Shaping a minibinder against a DUF4767 domain-containing protein

The target is a DUF4767 domain-containing protein, modelled with this sequence: MKKILLMSVIALSLVGASGCSNNSNSTNNSIAKSSKTTQKKHWDKKKDQKLAKEMDKYGKKKSQTYTKYDGKNKLSTSANRVYPDAFKKDTFKLNGKKISIGWSPQGEHHYDYDVLAIYNHDLTKDGQHKTFLFCWHKQKPIVLVDESGKGNVVNLHVSQDRSLNGSFSNIMYGENI

Its site spans strands, loops and a helix near the C-terminus, mixing positive charges with polar and hydrophobic side chains. All structures and binding effects described here are computed, and none has been measured.

The starting binder has 63 residues and two helices: QPLSPYTPEEKQANSDMGNEYAEYVQRAMSANNPSPEQQRQFEAEEKEFDAFFDRALQRAQQQ

The two are predicted to dock like this:
């Protein structure tokens, strides 16, 4: 009964609304800055830094060192897959289905899966690696994982790490500082 | 350190829903040739996720 959690969330949302003083920019009363229908859910530097802290913590817990794509210097993996070039060069599949995925670090809906951040750990020099792709998909957070070996087909899976998935969800919807 | 706009309970709900969405995506992407009923169920679930995450975003932006 997963729907029980959805109802709990609805109740929490109501509590949060009671404390807000700038309701004119909110749901029903967009008197100032009335662009709520065009409001974009963007990834920004503060959220990116919070994720970096979470990935440092994750890596330490797993005894793995993750290297982040910095937006300029390409991120090479031991599978000879190079990010972000791979999104244009290779075929990406999720559970056997080809997906539209690419580097879109502000979540501007260039792809079905806008990749906001990329982290890699090489387990071996011979192609074993774990690459996390932090995605914005249909305005919702999803973490995809590349553990594929060498080749032009990348078989992604959805992250099963509940703590990391949960942290990413909270980072995506957290207040900007 | 900047404080989250969410209570601990809201943070847990955001975390739980992030994981529920991950499980949903895995189910939806694993379904081959879903029946019309399955497709309606997926659409209903996705609307629930849309509603939750839209409210969470609005909640955070009102702070």

Binder helix 1 runs from target N170 past R162 to N95, while helix 2 lies against target K140 and Y173. Each variant is built on the reference, meaning the best design so far, and compared with it.

There is reason to expect that E9L/Y21L weakens binding. Binder Y21 hydrogen-bonds to the backbone of target H137 and rests against K140 and I142. With leucine, the binder docks differently and this position meets target M7, I10 and A11. Binder position 9 makes no lasting contact either way, but neither substitution is tested alone. The starting design remains the reference.

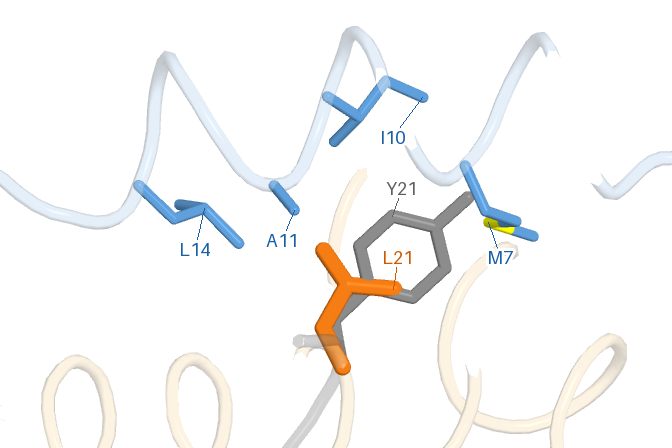
Y21L near target M7, I10 and A11, with the old binder laid onto the new pose, the old side chain gray, the new one orange and target residues blue. Throughout, dashed lines are the polar contacts of just the one model drawn; only those that persist from model to model count as bonds in the text.

If E48V/F49Q is introduced, the prediction is a large loss of binding. Binder position 48 goes from no stable contact to grazing target S8. Binder Q49 still meets target K140, as F49 does, but a polar amide plausibly covers the lysine's hydrocarbon stem less well than an aromatic ring. Both substitutions are dropped.

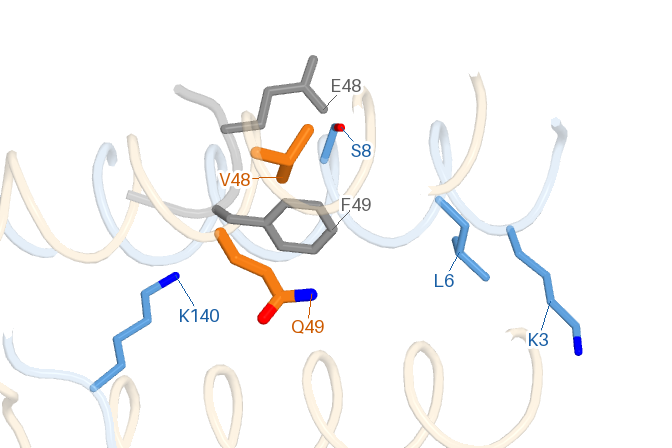
E48V/F49Q with target K3, L6, S8 and K140.

With Y6W/M17F, the binder is predicted to hold the target much as the reference does. Binder W6 stays against target Y173 and G174 but lacks the tyrosine's hydrogen bond to the Y173 backbone. Binder position 17, previously free, reaches target M7. Polar contacts come and go elsewhere, so gains may offset losses. The reference stands.

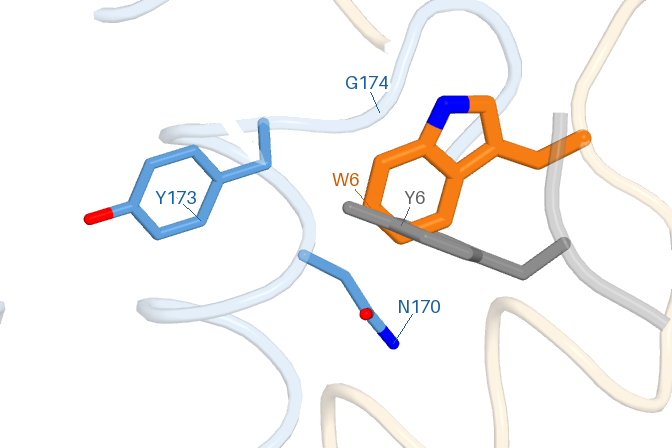
Y6W beside target N170, Y173 and G174.

The Y6L/A13T/Q26D variant, set against the reference, is a stronger binder in the model. Binder Q26 hydrogen-bonds to target Q160, whereas the shorter D26 bonds to target N95 and lies against V158, keeping its backbone bond to N95. Binder L6 only skims target Y173 to E175, and position 13 remains uninvolved. A compact carboxylate suits an asparagine's amide, making D26 a plausible contributor, though the binder also repositions and the credit cannot be divided. All three substitutions enter the reference.

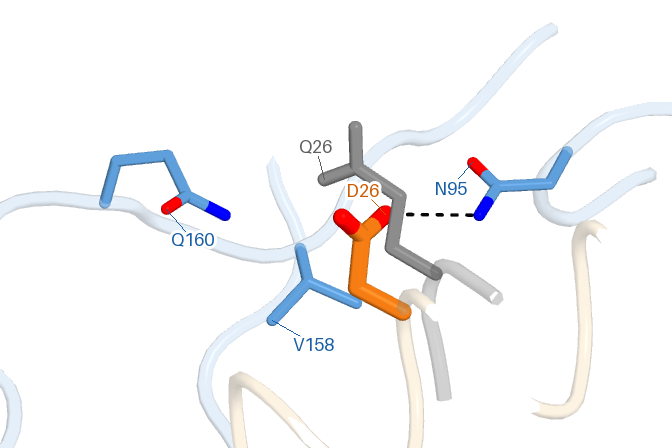
Q26D among target N95, V158 and Q160.

E23Q/R55Q can be expected to make binding neither stronger nor weaker. Binder position 23 loses its salt bridge to target R162, and position 55 leaves target L14. Binder D16 now pairs with R162, which may compensate by supplying another negative charge. The substitutions are not kept.

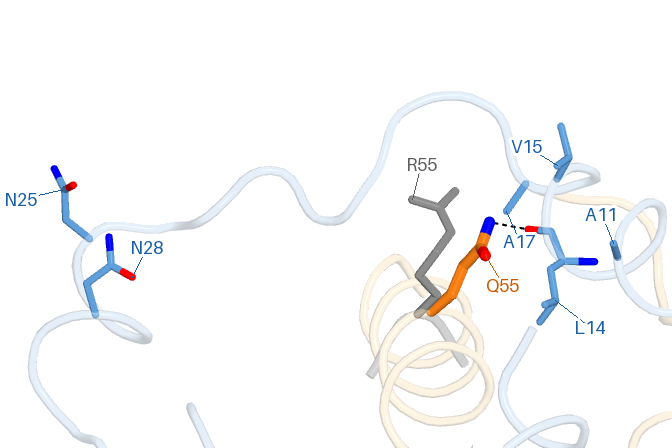
R55Q with target A11, L14 and V15.

If L6I/A60V is introduced, the computed verdict is essentially no change. Binder I6 settles against target G174, which leucine only brushes, and V60 meets target Y173 as alanine does. Binder L57 meanwhile loses touch with target H42. These modest changes in hydrophobic shape leave the reference in place.

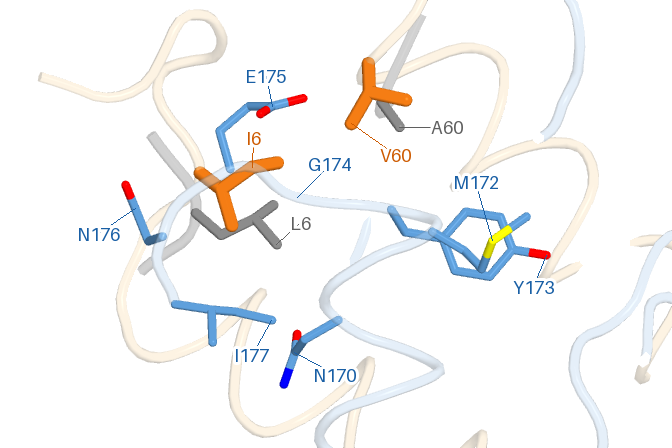
L6I/A60V near target Y173, G174 and E175.

As for D26E/F53M/Q62K, the modelled binder holds the target more loosely. Binder E26 retains the hydrogen bonding to target N95 but leaves V158. Binder F53 spans target K140, P141 and Y173, while the flexible M53 meets W136 and Y173. Binder position 62 stays free, and L57 parts from target H42 and Y173. Poorer packing is a reasonable explanation, with no single substitution identified as the cause. The variant is set aside.

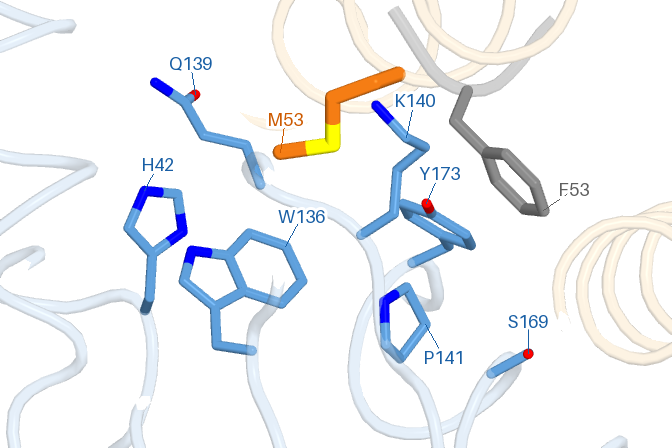
F53M among target W136, K140, P141 and Y173.

The L3R/N14F variant is predicted to be about equivalent to the reference. Binder position 3 gains only a glancing contact with target I177. Binder position 14 gives up hydrogen bonds to target S169 and N170 and puts a ring against Y173. This suggests that nonpolar contact can stand in for those bonds, but neither substitution is carried forward.

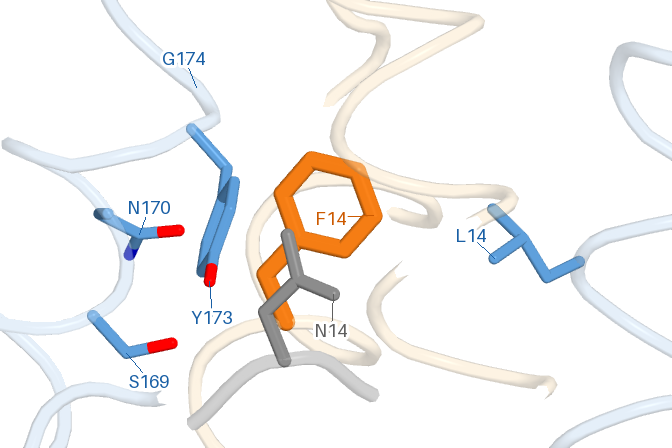
N14F beside target S169, N170 and Y173.

There is reason to expect little change in binding from L3M/K11R/M29T. Binder R11 keeps the backbone bond to target N170 and adds a salt bridge to E175, while position 3 stays clear. Binder M29 covers target L94, N95 and K97; the smaller T29 still touches L94 but hydrogen-bonds to the others. Losses elsewhere, including the bridge from binder E46 to target K138, may cancel the additions. The reference is unchanged.

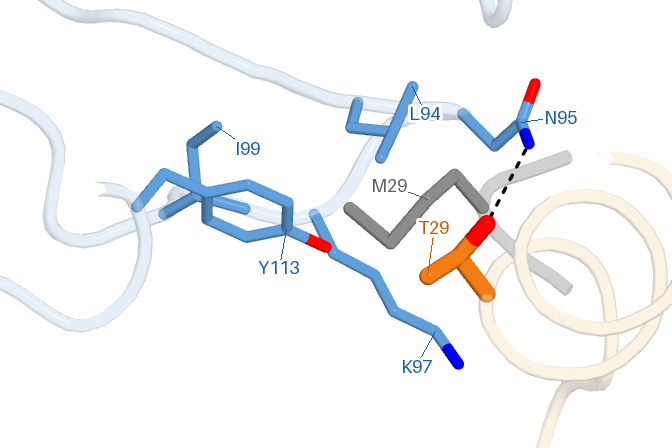
M29T with target L94, N95 and K97.

If N14I/L57E is introduced, the predicted verdict is improvement. Binder I14 replaces the asparagine's hydrogen bonds with close contact along target S169, N170 and Y173. Binder L57 rests on target H42 and Y173; E57 keeps the Y173 contact, hydrogen-bonds to H42 and forms a salt bridge with K40. Glutamate seems suited to this spot because its stem can lie on a ring while its tip reaches polar partners. Either substitution could be responsible, and both join the reference.

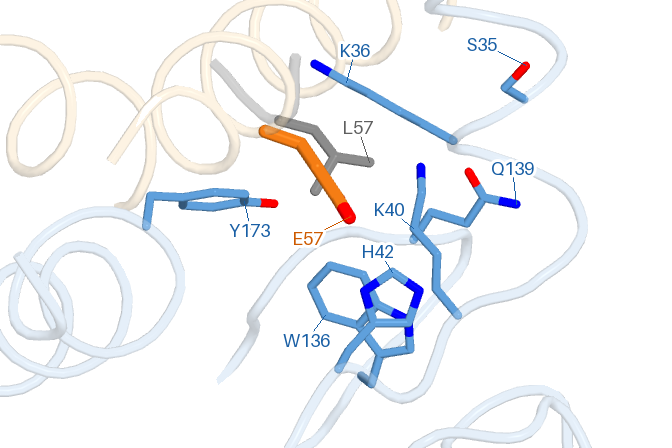
L57E among target K40, H42 and Y173.

With S15A/E20Q/A28V, the binder is computed to bind about as well as the reference. Binder A15 meets target G166 as serine does, suggesting that the hydroxyl is dispensable. Binder position 20 stays unengaged, and position 28 goes from brushing target K97 to bonding with it through the binder backbone. None is adopted.

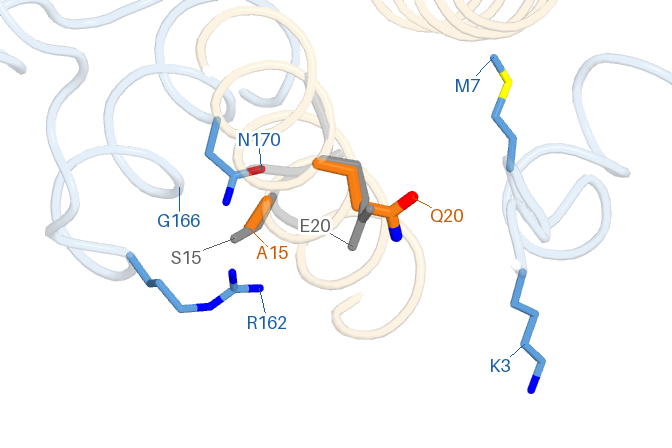
S15A/E20Q with target M7, R162, G166 and N170.

Set against the reference, E20Q/K47R gives a comparable binder in the model. Binder position 20 gains a hydrogen bond to target S8, while neither lysine nor arginine at binder position 47 engages the target. A new hydrogen bond need not help, perhaps because it displaces bonds to water. The reference stays.

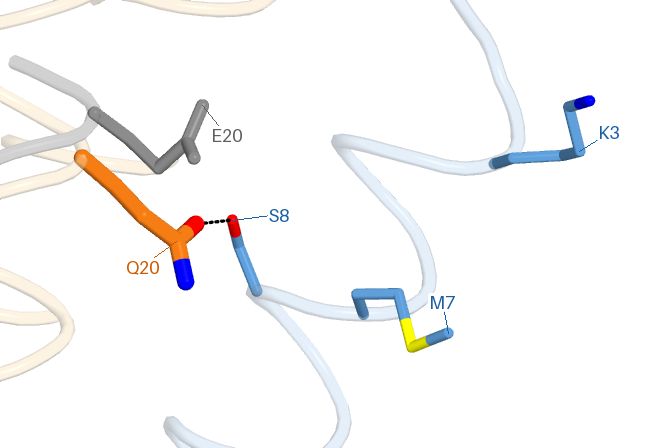
E20Q near target K3, M7 and S8.

N19S/Y21R/D26K is expected to make binding much weaker. Where binder Y21 lies against target H137 and K140, R21 brings a positive charge close to that lysine. Binder K26 loses the side-chain bond to target N95 and the V158 contact, leaning on Q160 instead. Binder S19 keeps its hold on target R162 but loses the bond to N165. Repulsion and lost hydrogen bonds may both contribute, and the variant is discarded.

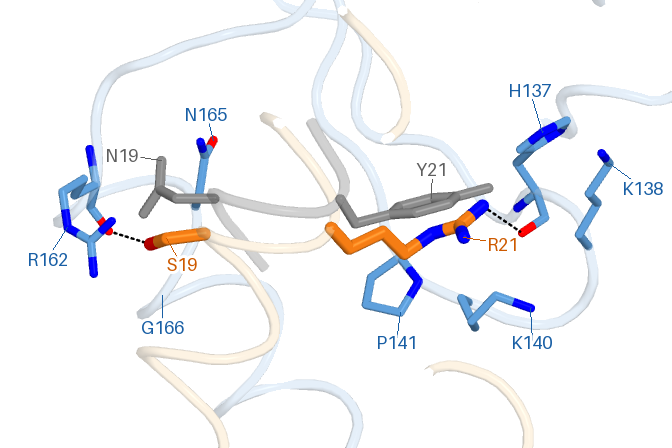
N19S/Y21R with target H137, K140, R162 and N165.

If A31D/E45G/A60V is introduced, the prediction is severe impairment. The contacts explain little: binder position 31 keeps its backbone bond to target K97, position 45 remains free, V60 loosens from target Y173, and binder L6 leaves target G174. Since A60V is tolerated in an earlier variant, suspicion leans toward its companions, perhaps glycine destabilizing helix 2. None is retained.

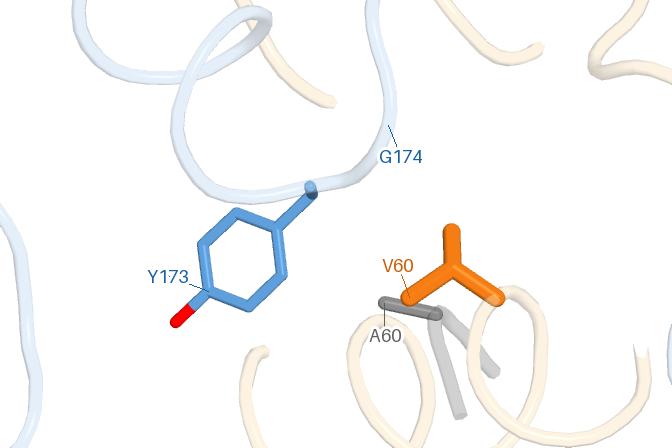
A60V beside target Y173 and G174.

As for E20Q/N32D, predicted binding roughly matches the reference. Binder position 20 has no persistent partner before or after, and position 32 only grazes target K97, even with a complementary negative charge. The reference carries on unchanged.

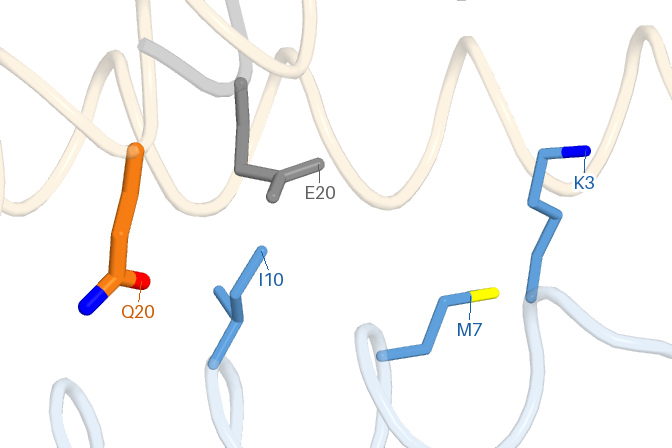
E20Q with target K3, M7 and I10.

The Y21L/E46D/D54N variant is modelled as binding about as strongly as the reference. Binder L21 leaves target H137 but lies against K140, P141 and I142. The salt bridge from binder position 46 moves from target K140 to K138, and binder position 54 stays free. Leucine can therefore serve at position 21 in this setting, so the earlier E9L/Y21L result does not establish a need for tyrosine. The variant is not adopted.

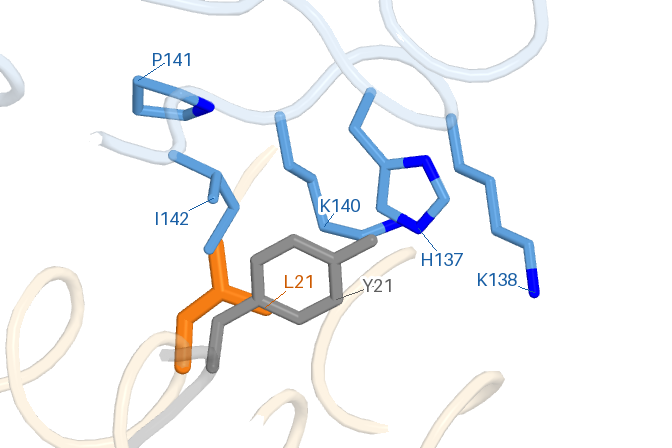
Y21L among target H137, K140, P141 and I142.

The best design overall carries Y6L/A13T/N14I/Q26D/L57E. It is predicted to bind better than the start, and its interface is modelled with confidence. Its sequence is: QPLSPLTPEEKQTISDMGNEYAEYVDRAMSANNPSPEQQRQFEAEEKEFDAFFDRAEQRAQQQ

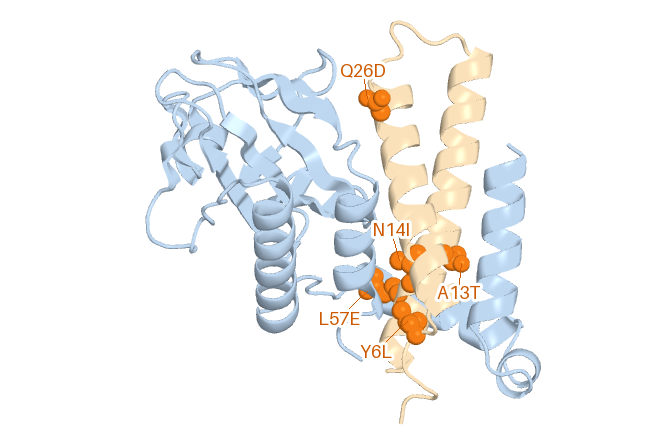
The whole final complex, with the target pale blue, the binder pale orange and side chains that differ from the start as orange spheres.

The predictions favor a binder that surrounds target Y173 with nonpolar surface and offers acids to the nearby lysines. Binder I14, F53, A56 and A60 gather around that tyrosine, and E57 joins them while reaching target K40 and H42. Target K140 receives both kinds of chemistry, with binder Y21, F49 and F53 against it and binder E46 and D50 balancing its charge. Along helix 1, binder N19 hydrogen-bonds to target R162 and N165, V25 and M29 cover target I142 and L94, and the short acid D26 fits between target N95 and V158. Because substitutions arrive in groups, the support for I14, D26 and E57 belongs to their combinations.

The models tolerate the alternatives tried at binder positions 3, 6, 15 and 20, and extra contacts alone do not reliably improve predicted binding. With the same caution about grouped substitutions, they favor keeping the rings at binder positions 49 and 53 and an uncharged, largely hydrophobic side chain at 21, while avoiding positive charge at 21, a longer or basic side chain at 26, and glycine within helix 2.